The target is a cyanobacterial protein annotated as polyketide cyclase / dehydrase and lipid transport, or possibly one domain of it.

Target sequence: MNATEKANSIEVATKIAAIASLFKHQFPIAKADLSPWADDSCTRELVDPDSIDISFNFPGVNKNITSRSVLLQIRFYEGKLIGIESSGFGYQGKQWSLSTVENWEFVGDFPPNEVFANKLRRVYRDIFELFQAN

Starting minibinder sequence: NIYAIFISFILELADKFDKLAGSGGLSYEDIYSIVKSDLEEALKEFDGPESKEAREALEREFDKLGRYYKYLFNQ

Co-folded model of the target and the binder:
Amino acid sequence: MNATEKANSIEVATKIAAIASLFKHQFPIAKADLSPWADDSCTRELVDPDSIDISFNFPGVNKNITSRSVLLQIRFYEGKLIGIESSGFGYQGKQWSLSTVENWEFVGDFPPNEVFANKLRRVYRDIFELFQAN
Amino acid sequence: NIYAIFISFILELADKFDKLAGSGGLSYEDIYSIVKSDLEEALKEFDGPESKEAREALEREFDKLGRYYKYLFNQ
Repeated sequence: MNATEKANSIEVATKIAAIASLFKHQFPIAKADLSPWADDSCTRELVDPDSIDISFNFPGVNKNITSRSVLLQIRFYEGKLIGIESSGFGYQGKQWSLSTVENWEFVGDFPPNEVFANKLRRVYRDIFELFQAN
Repeated sequence: NIYAIFISFILELADKFDKLAGSGGLSYEDIYSIVKSDLEEALKEFDGPESKEAREALEREFDKLGRYYKYLFNQ
């Protein structure tokens, strides 16, 4: 679900801001998009109502950041963080995906390079620490 | 919605700390005073007794940002 739609209290809104800040600590140039999903009936049927979804857009060109955007889907079950799913997109479409529920591996035709991947893994670990998941 | 505005203010305060710290021409105290002024302007959006929780939360997040950038400035 879009982060703006999940932000229904100060407590949740503070957590969303903290997630975006953790990402921007690693990627200062990134711009958060708190509503990555379109508001239509087809999209709503496919979107997880229990997740917090945020996209981050990278303006410009950087040799270490080859994605145009990165999607974070932070999954919850009964109010507890159970995992993070993340995807990277370029001009040609989806480049890679990762799931912290599986093996934390970047899978796809155009995975991030070592520098980009290490920064992304830092963000994922910091989000787990923010929510104190196992 | 009010929560989206709250999130935007936190992110804007963080961006301003980062930009001013990166400029290299200002002391931490100068940066703190500039961003504190922006905080006080943002708090006007949450004026009233029903917004007390939001104001306190925004002040706490500003204090966290201040401590973080003070730490970086001393490195």

All structures and binding outcomes here are computed predictions, and none has been checked by experiment.

The first variant makes the edit L11F in the binder's first helix, where Leu11 rests against Ala20 of the target. The edit is predicted to destabilize the complex. Phe11 keeps Ala20 and reaches the target's Ala32 and Leu34, but binder Tyr3 loses target Ala13, and binder Ile7 loses target Ala17. The larger ring may pry the neighboring part of the helix away.

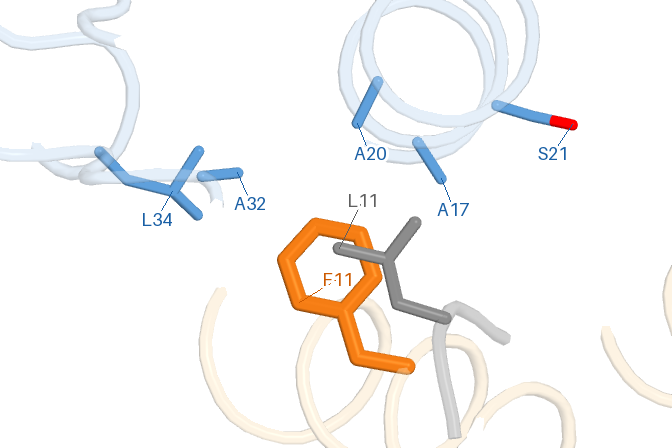
L11F, with the old side chain in gray, the new one in orange and target Ala17, Ala20, Ser21, Ala32 and Leu34 in blue. Dashes in these pictures mark polar contacts in a single prediction; some don't hold up in repeat predictions, and the text doesn't count them.

Y3R replaces a tyrosine near the start of the same helix, which lies across the target's loop residues Ala7, Asn8 and Ser9 and the helical Ile10 and Ala13. By the model, this variant is far less likely to bind, and it cannot be placed reliably on the target. A flexible, charged arginine is probably a poor substitute for a flat ring on this uncharged patch.

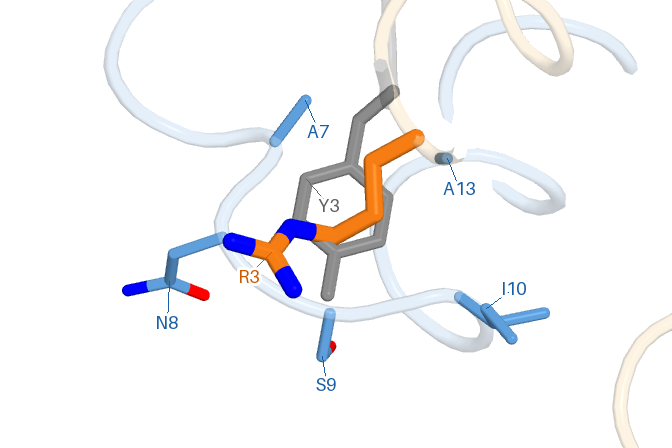
Y3R beside target Ala7, Asn8, Ser9, Ile10 and Ala13.

Y3Q puts a neutral, polar side chain in place of that same loop-covering tyrosine. It is computed to be strongly unfavorable, again with no dependable binding mode. Arginine's charge is therefore unlikely to be the whole explanation.

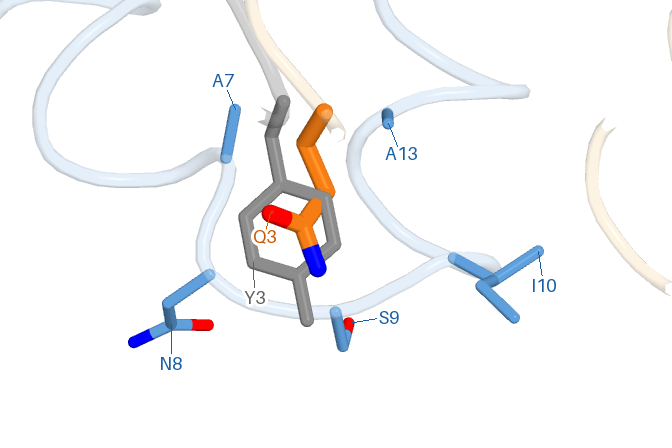
Y3Q with target residues Ala7 to Ile10 and Ala13.

With Y3L, the ring that covers the target's loop and Ala13 gives way to an aliphatic group. The model predicts a large destabilization and leaves the binder's position uncertain. Hydrophobicity alone seems insufficient: the substitutions together suggest that the site needs tyrosine's broad aromatic face, and perhaps its hydroxyl.

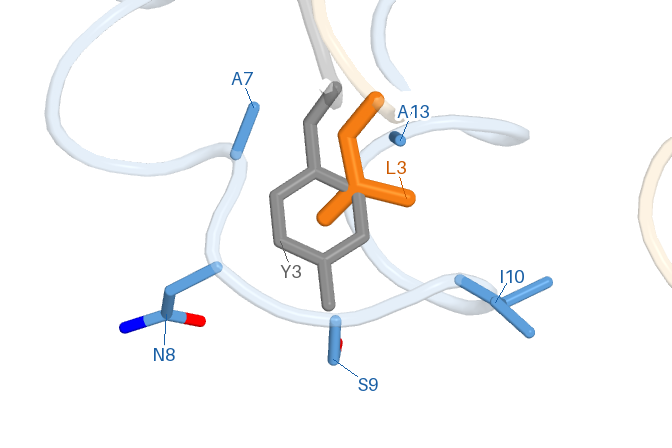
Y3L near target Ala7, Asn8, Ser9, Ile10 and Ala13.

Farther along the first helix, D18L changes an aspartate that only grazes the target's Pro28. The variant is less likely to bind, by the model. Leu18 does settle against Pro28, binder Asn1 gains a hydrogen bond to the backbone of target Ala7, and binder Asp15 pairs with target Lys31. However, the binder's Lys19 comes close to that same positively charged lysine, and its Phe6 and Glu53 both leave target Ile10. These costs may outweigh the gains.

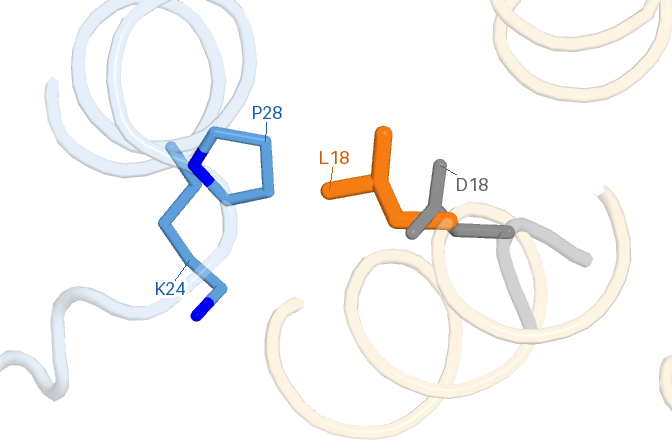
D18L with target Lys24 and Pro28.

In the binder's third helix, E61V replaces a glutamate that leans on target Thr14. The edit is computed to be unfavorable. Val61 makes no consistent contact and the binder shifts, bringing its Tyr69 against target His25 while breaking the salt bridge from its Asp15 to target Lys24 and the contact of its Glu53 with target Ile10. Valine may be too short to span the gap.

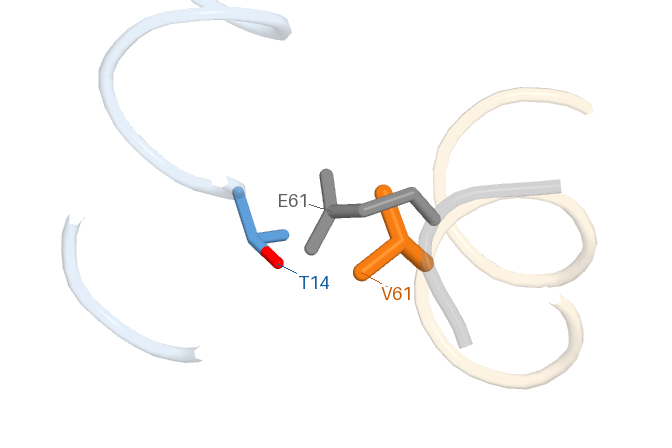
E61V near target Thr14, with the old binder superimposed on the new pose.

D15E lengthens the binder acid that forms a salt bridge with target Lys24. Predicted stability is essentially unchanged, and the starting sequence remains the working design. Glu15 only brushes the lysine, so either the retained negative charge suffices or this particular bridge contributes little.

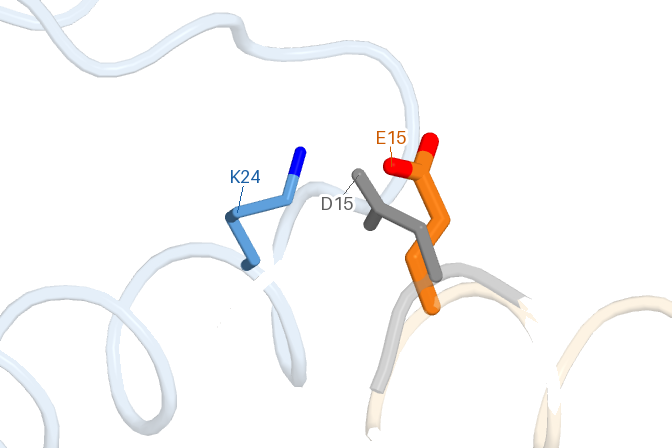
D15E and target Lys24.

The next variant combines L11F, D15Y and A57N, at binder positions that contact target Ala20, Lys24 and Ile10, respectively. Together they are predicted to destabilize the complex severely, and no reliable docking emerges. L11F was already unfavorable alone. Removing the acid and setting a polar amide against an isoleucine could add to the cost, but their effects cannot be separated.

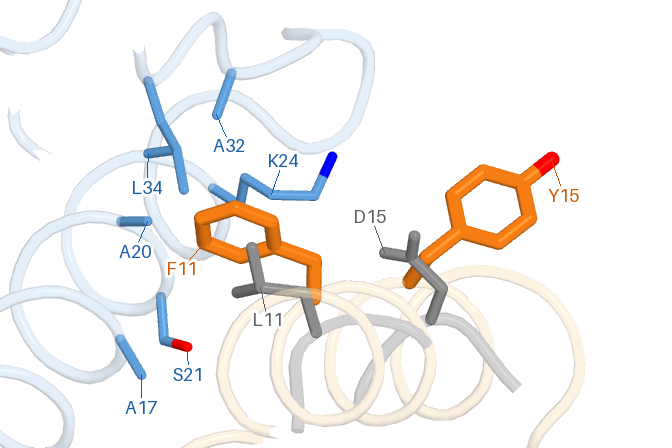
L11F and D15Y among target Ala17, Ala20, Ser21, Lys24, Ala32 and Leu34.

Y3Q, D18E and E53L together alter the binder's tyrosine on the target loop, its aspartate near target Pro28 and its glutamate on target Ile10. The combination is computed to be highly unfavorable, with no well-defined placement. Y3Q did as much by itself, so little can be learned about its companions.

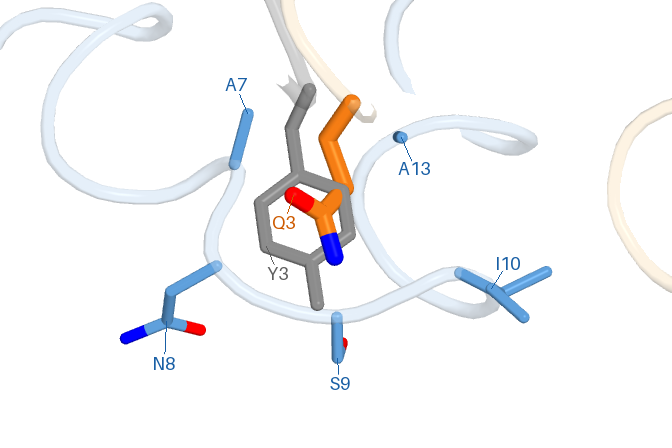
Y3Q from the combined variant, with target Ala7, Asn8, Ser9, Ile10 and Ala13.

Another variant joins Y3R, D15T and E53L, replacing side chains that meet the target's loop, Lys24 and Ile10. Binding becomes much less likely, by the model, and the arrangement of the chains is again uncertain. Losing binder Tyr3 could account for this, and the other edits evidently do not make up for it.

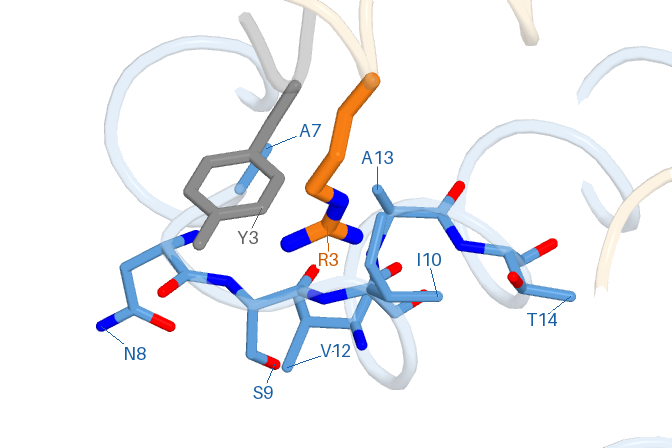
Y3R with target Ala7, Asn8, Ser9, Ile10, Val12, Ala13 and Thr14, the variant overlaid on the earlier design's pose.

A54G removes a methyl group in the binder's third helix that sits at the very edge of contact with target Ile10. The predicted destabilization is large, leaving no trustworthy model of the complex. So faint a contact hardly explains this. Glycine may instead loosen the helix or leave a gap in the binder's own packing.

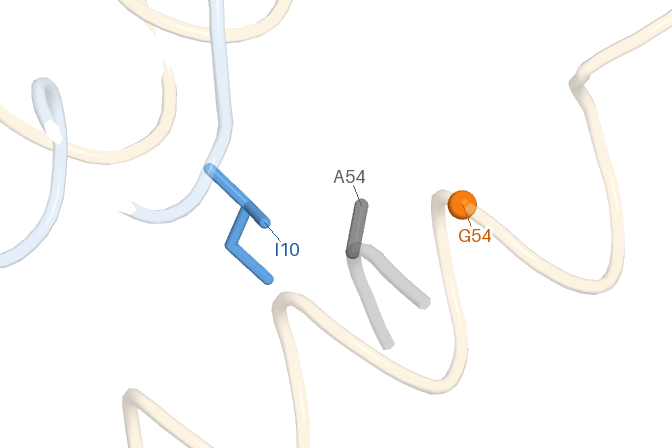
A54G next to target Ile10.

One position earlier, E53F exchanges the glutamate lying against target Ile10 for an aromatic residue. This is computed to be unfavorable. Phe53 finds no lasting hold on the target, and binder Phe6 loses target Ile10. The binder's Leu58 now reaches that isoleucine, its Asp18 meets target Pro28 and its Tyr69 hydrogen-bonds to target Ser21, but these additions apparently do not compensate.

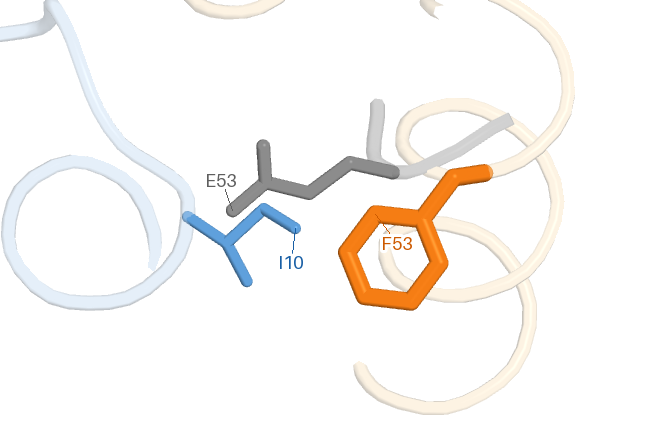
E53F and target Ile10, with the old binder aligned to the new pose.

E53Y substitutes tyrosine for the same glutamate beside target Ile10. The model rates the variant less likely to bind. Tyr53 also fails to engage the target consistently, this time with no other contact changes, which suggests that a bulky ring here is poorly placed to reach the isoleucine.

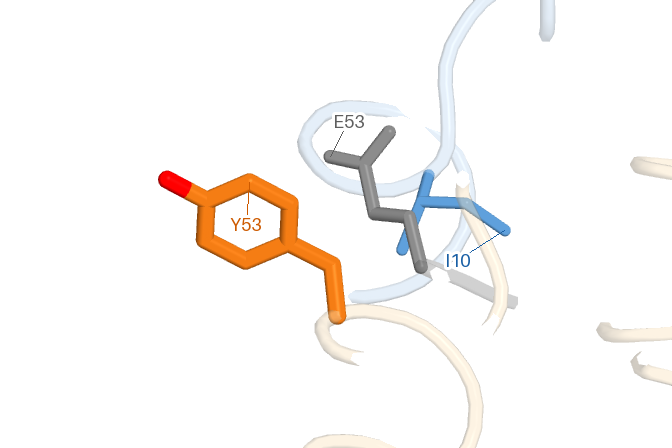
E53Y near target Ile10.

A54I enlarges the binder alanine that just reaches target Ile10. It is predicted to stabilize the complex greatly, and the variant becomes the working design. Ile54 itself still only skims the target, while binder Asn1 gains a hydrogen bond to the target's Ala7 backbone and binder Asp15 a salt bridge to target Lys31. Both also appeared with D18L, so they are an incomplete explanation. Given the opposite result with glycine, nonpolar bulk here may brace the binder in a shape that suits the target.

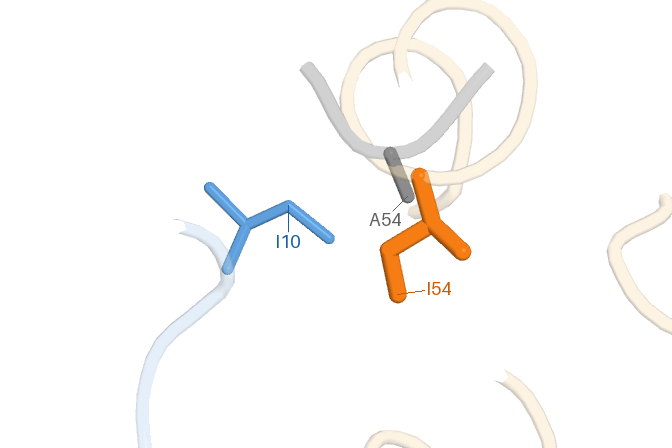
A54I beside target Ile10.

On this background, D18H replaces the aspartate at the fringe of target Pro28. The edit is computed to be favorable and joins A54I in the working design. His18 lies against the proline, with no other contacts gained or lost. Leucine reached Pro28 too, so contact alone is not enough. A flat, polar ring may fit this edge with less disturbance, although the two edits were made on different backgrounds.

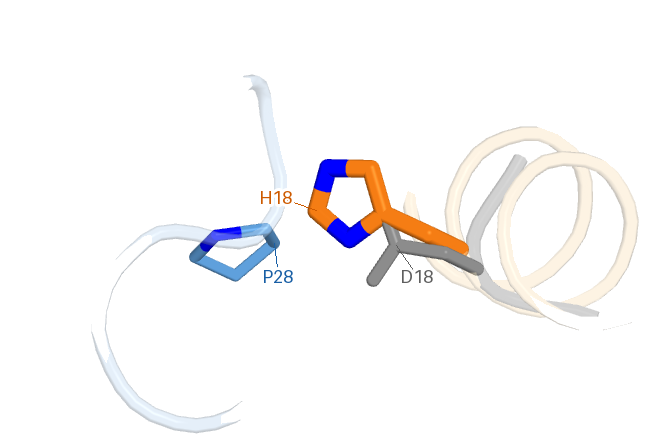
D18H with target Pro28.

I10V, E53D and E61M are then made together. In the working design, binder Ile10 rests on target Ala17, Glu53 lies against the target's own Ile10, and Glu61 by now only grazes target Thr14. The variant is more likely to bind, by the model, and all three edits are kept. Val10 retains Ala17, Asp53 largely withdraws, and Met61 extends over target Ala17 and Ala18. The binder's Phe6 also gains target Thr14, and its Ile54 settles onto target Ile10. Methionine's long, nonpolar chain plausibly reaches a surface that Val61 could not, and the shortened residues may allow closer seating, but no single edit can be credited.

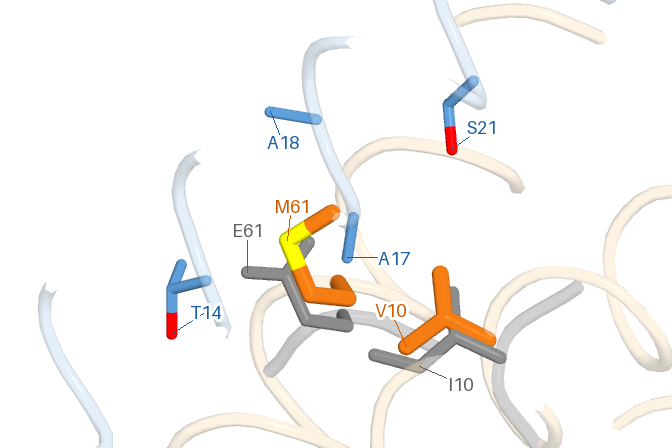
E61M and I10V with target Thr14, Ala17, Ala18 and Ser21.

This variant is the best overall. It carries I10V, D18H, E53D, A54I and E61M, has a confidently modelled interface, and is far more likely to bind than the starting design, by the model.

Final sequence: NIYAIFISFVLELADKFHKLAGSGGLSYEDIYSIVKSDLEEALKEFDGPESKDIREALERMFDKLGRYYKYLFNQ

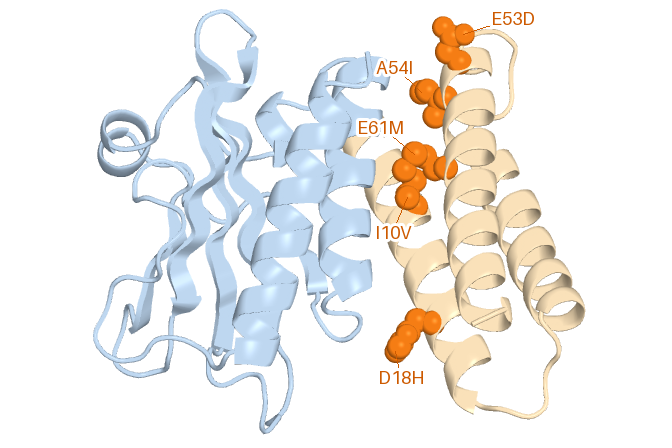
The final complex, with the target in pale blue, the binder in pale orange and the side chains that differ from the start as orange spheres.

For this target, the predictions favor a binder that covers the alanine-rich helix from Ile10 to Ala20 with closely fitting nonpolar side chains. In the binder's first helix, these are Phe6, Ile7, Val10 and Leu11, and in its third, Ile54, Ala57 and a long residue such as Met61. Tyrosine at binder position 3 appears essential for covering the target's Ala7 to Ser9 loop, next to the backbone hydrogen bonds made by binder Asn1. At the other end, the favored binder has an acid at position 15 facing target Lys24 and Lys31, histidine at 18 against target Pro28, and Tyr68 on target His25.

The predictions argue against arginine, glutamine or leucine at binder position 3, glycine at 54, phenylalanine at 11, aromatic rings at 53, leucine at 18 and valine at 61. They favor added bulk only where it appears to support the existing fit, since new contacts can come at the expense of established ones.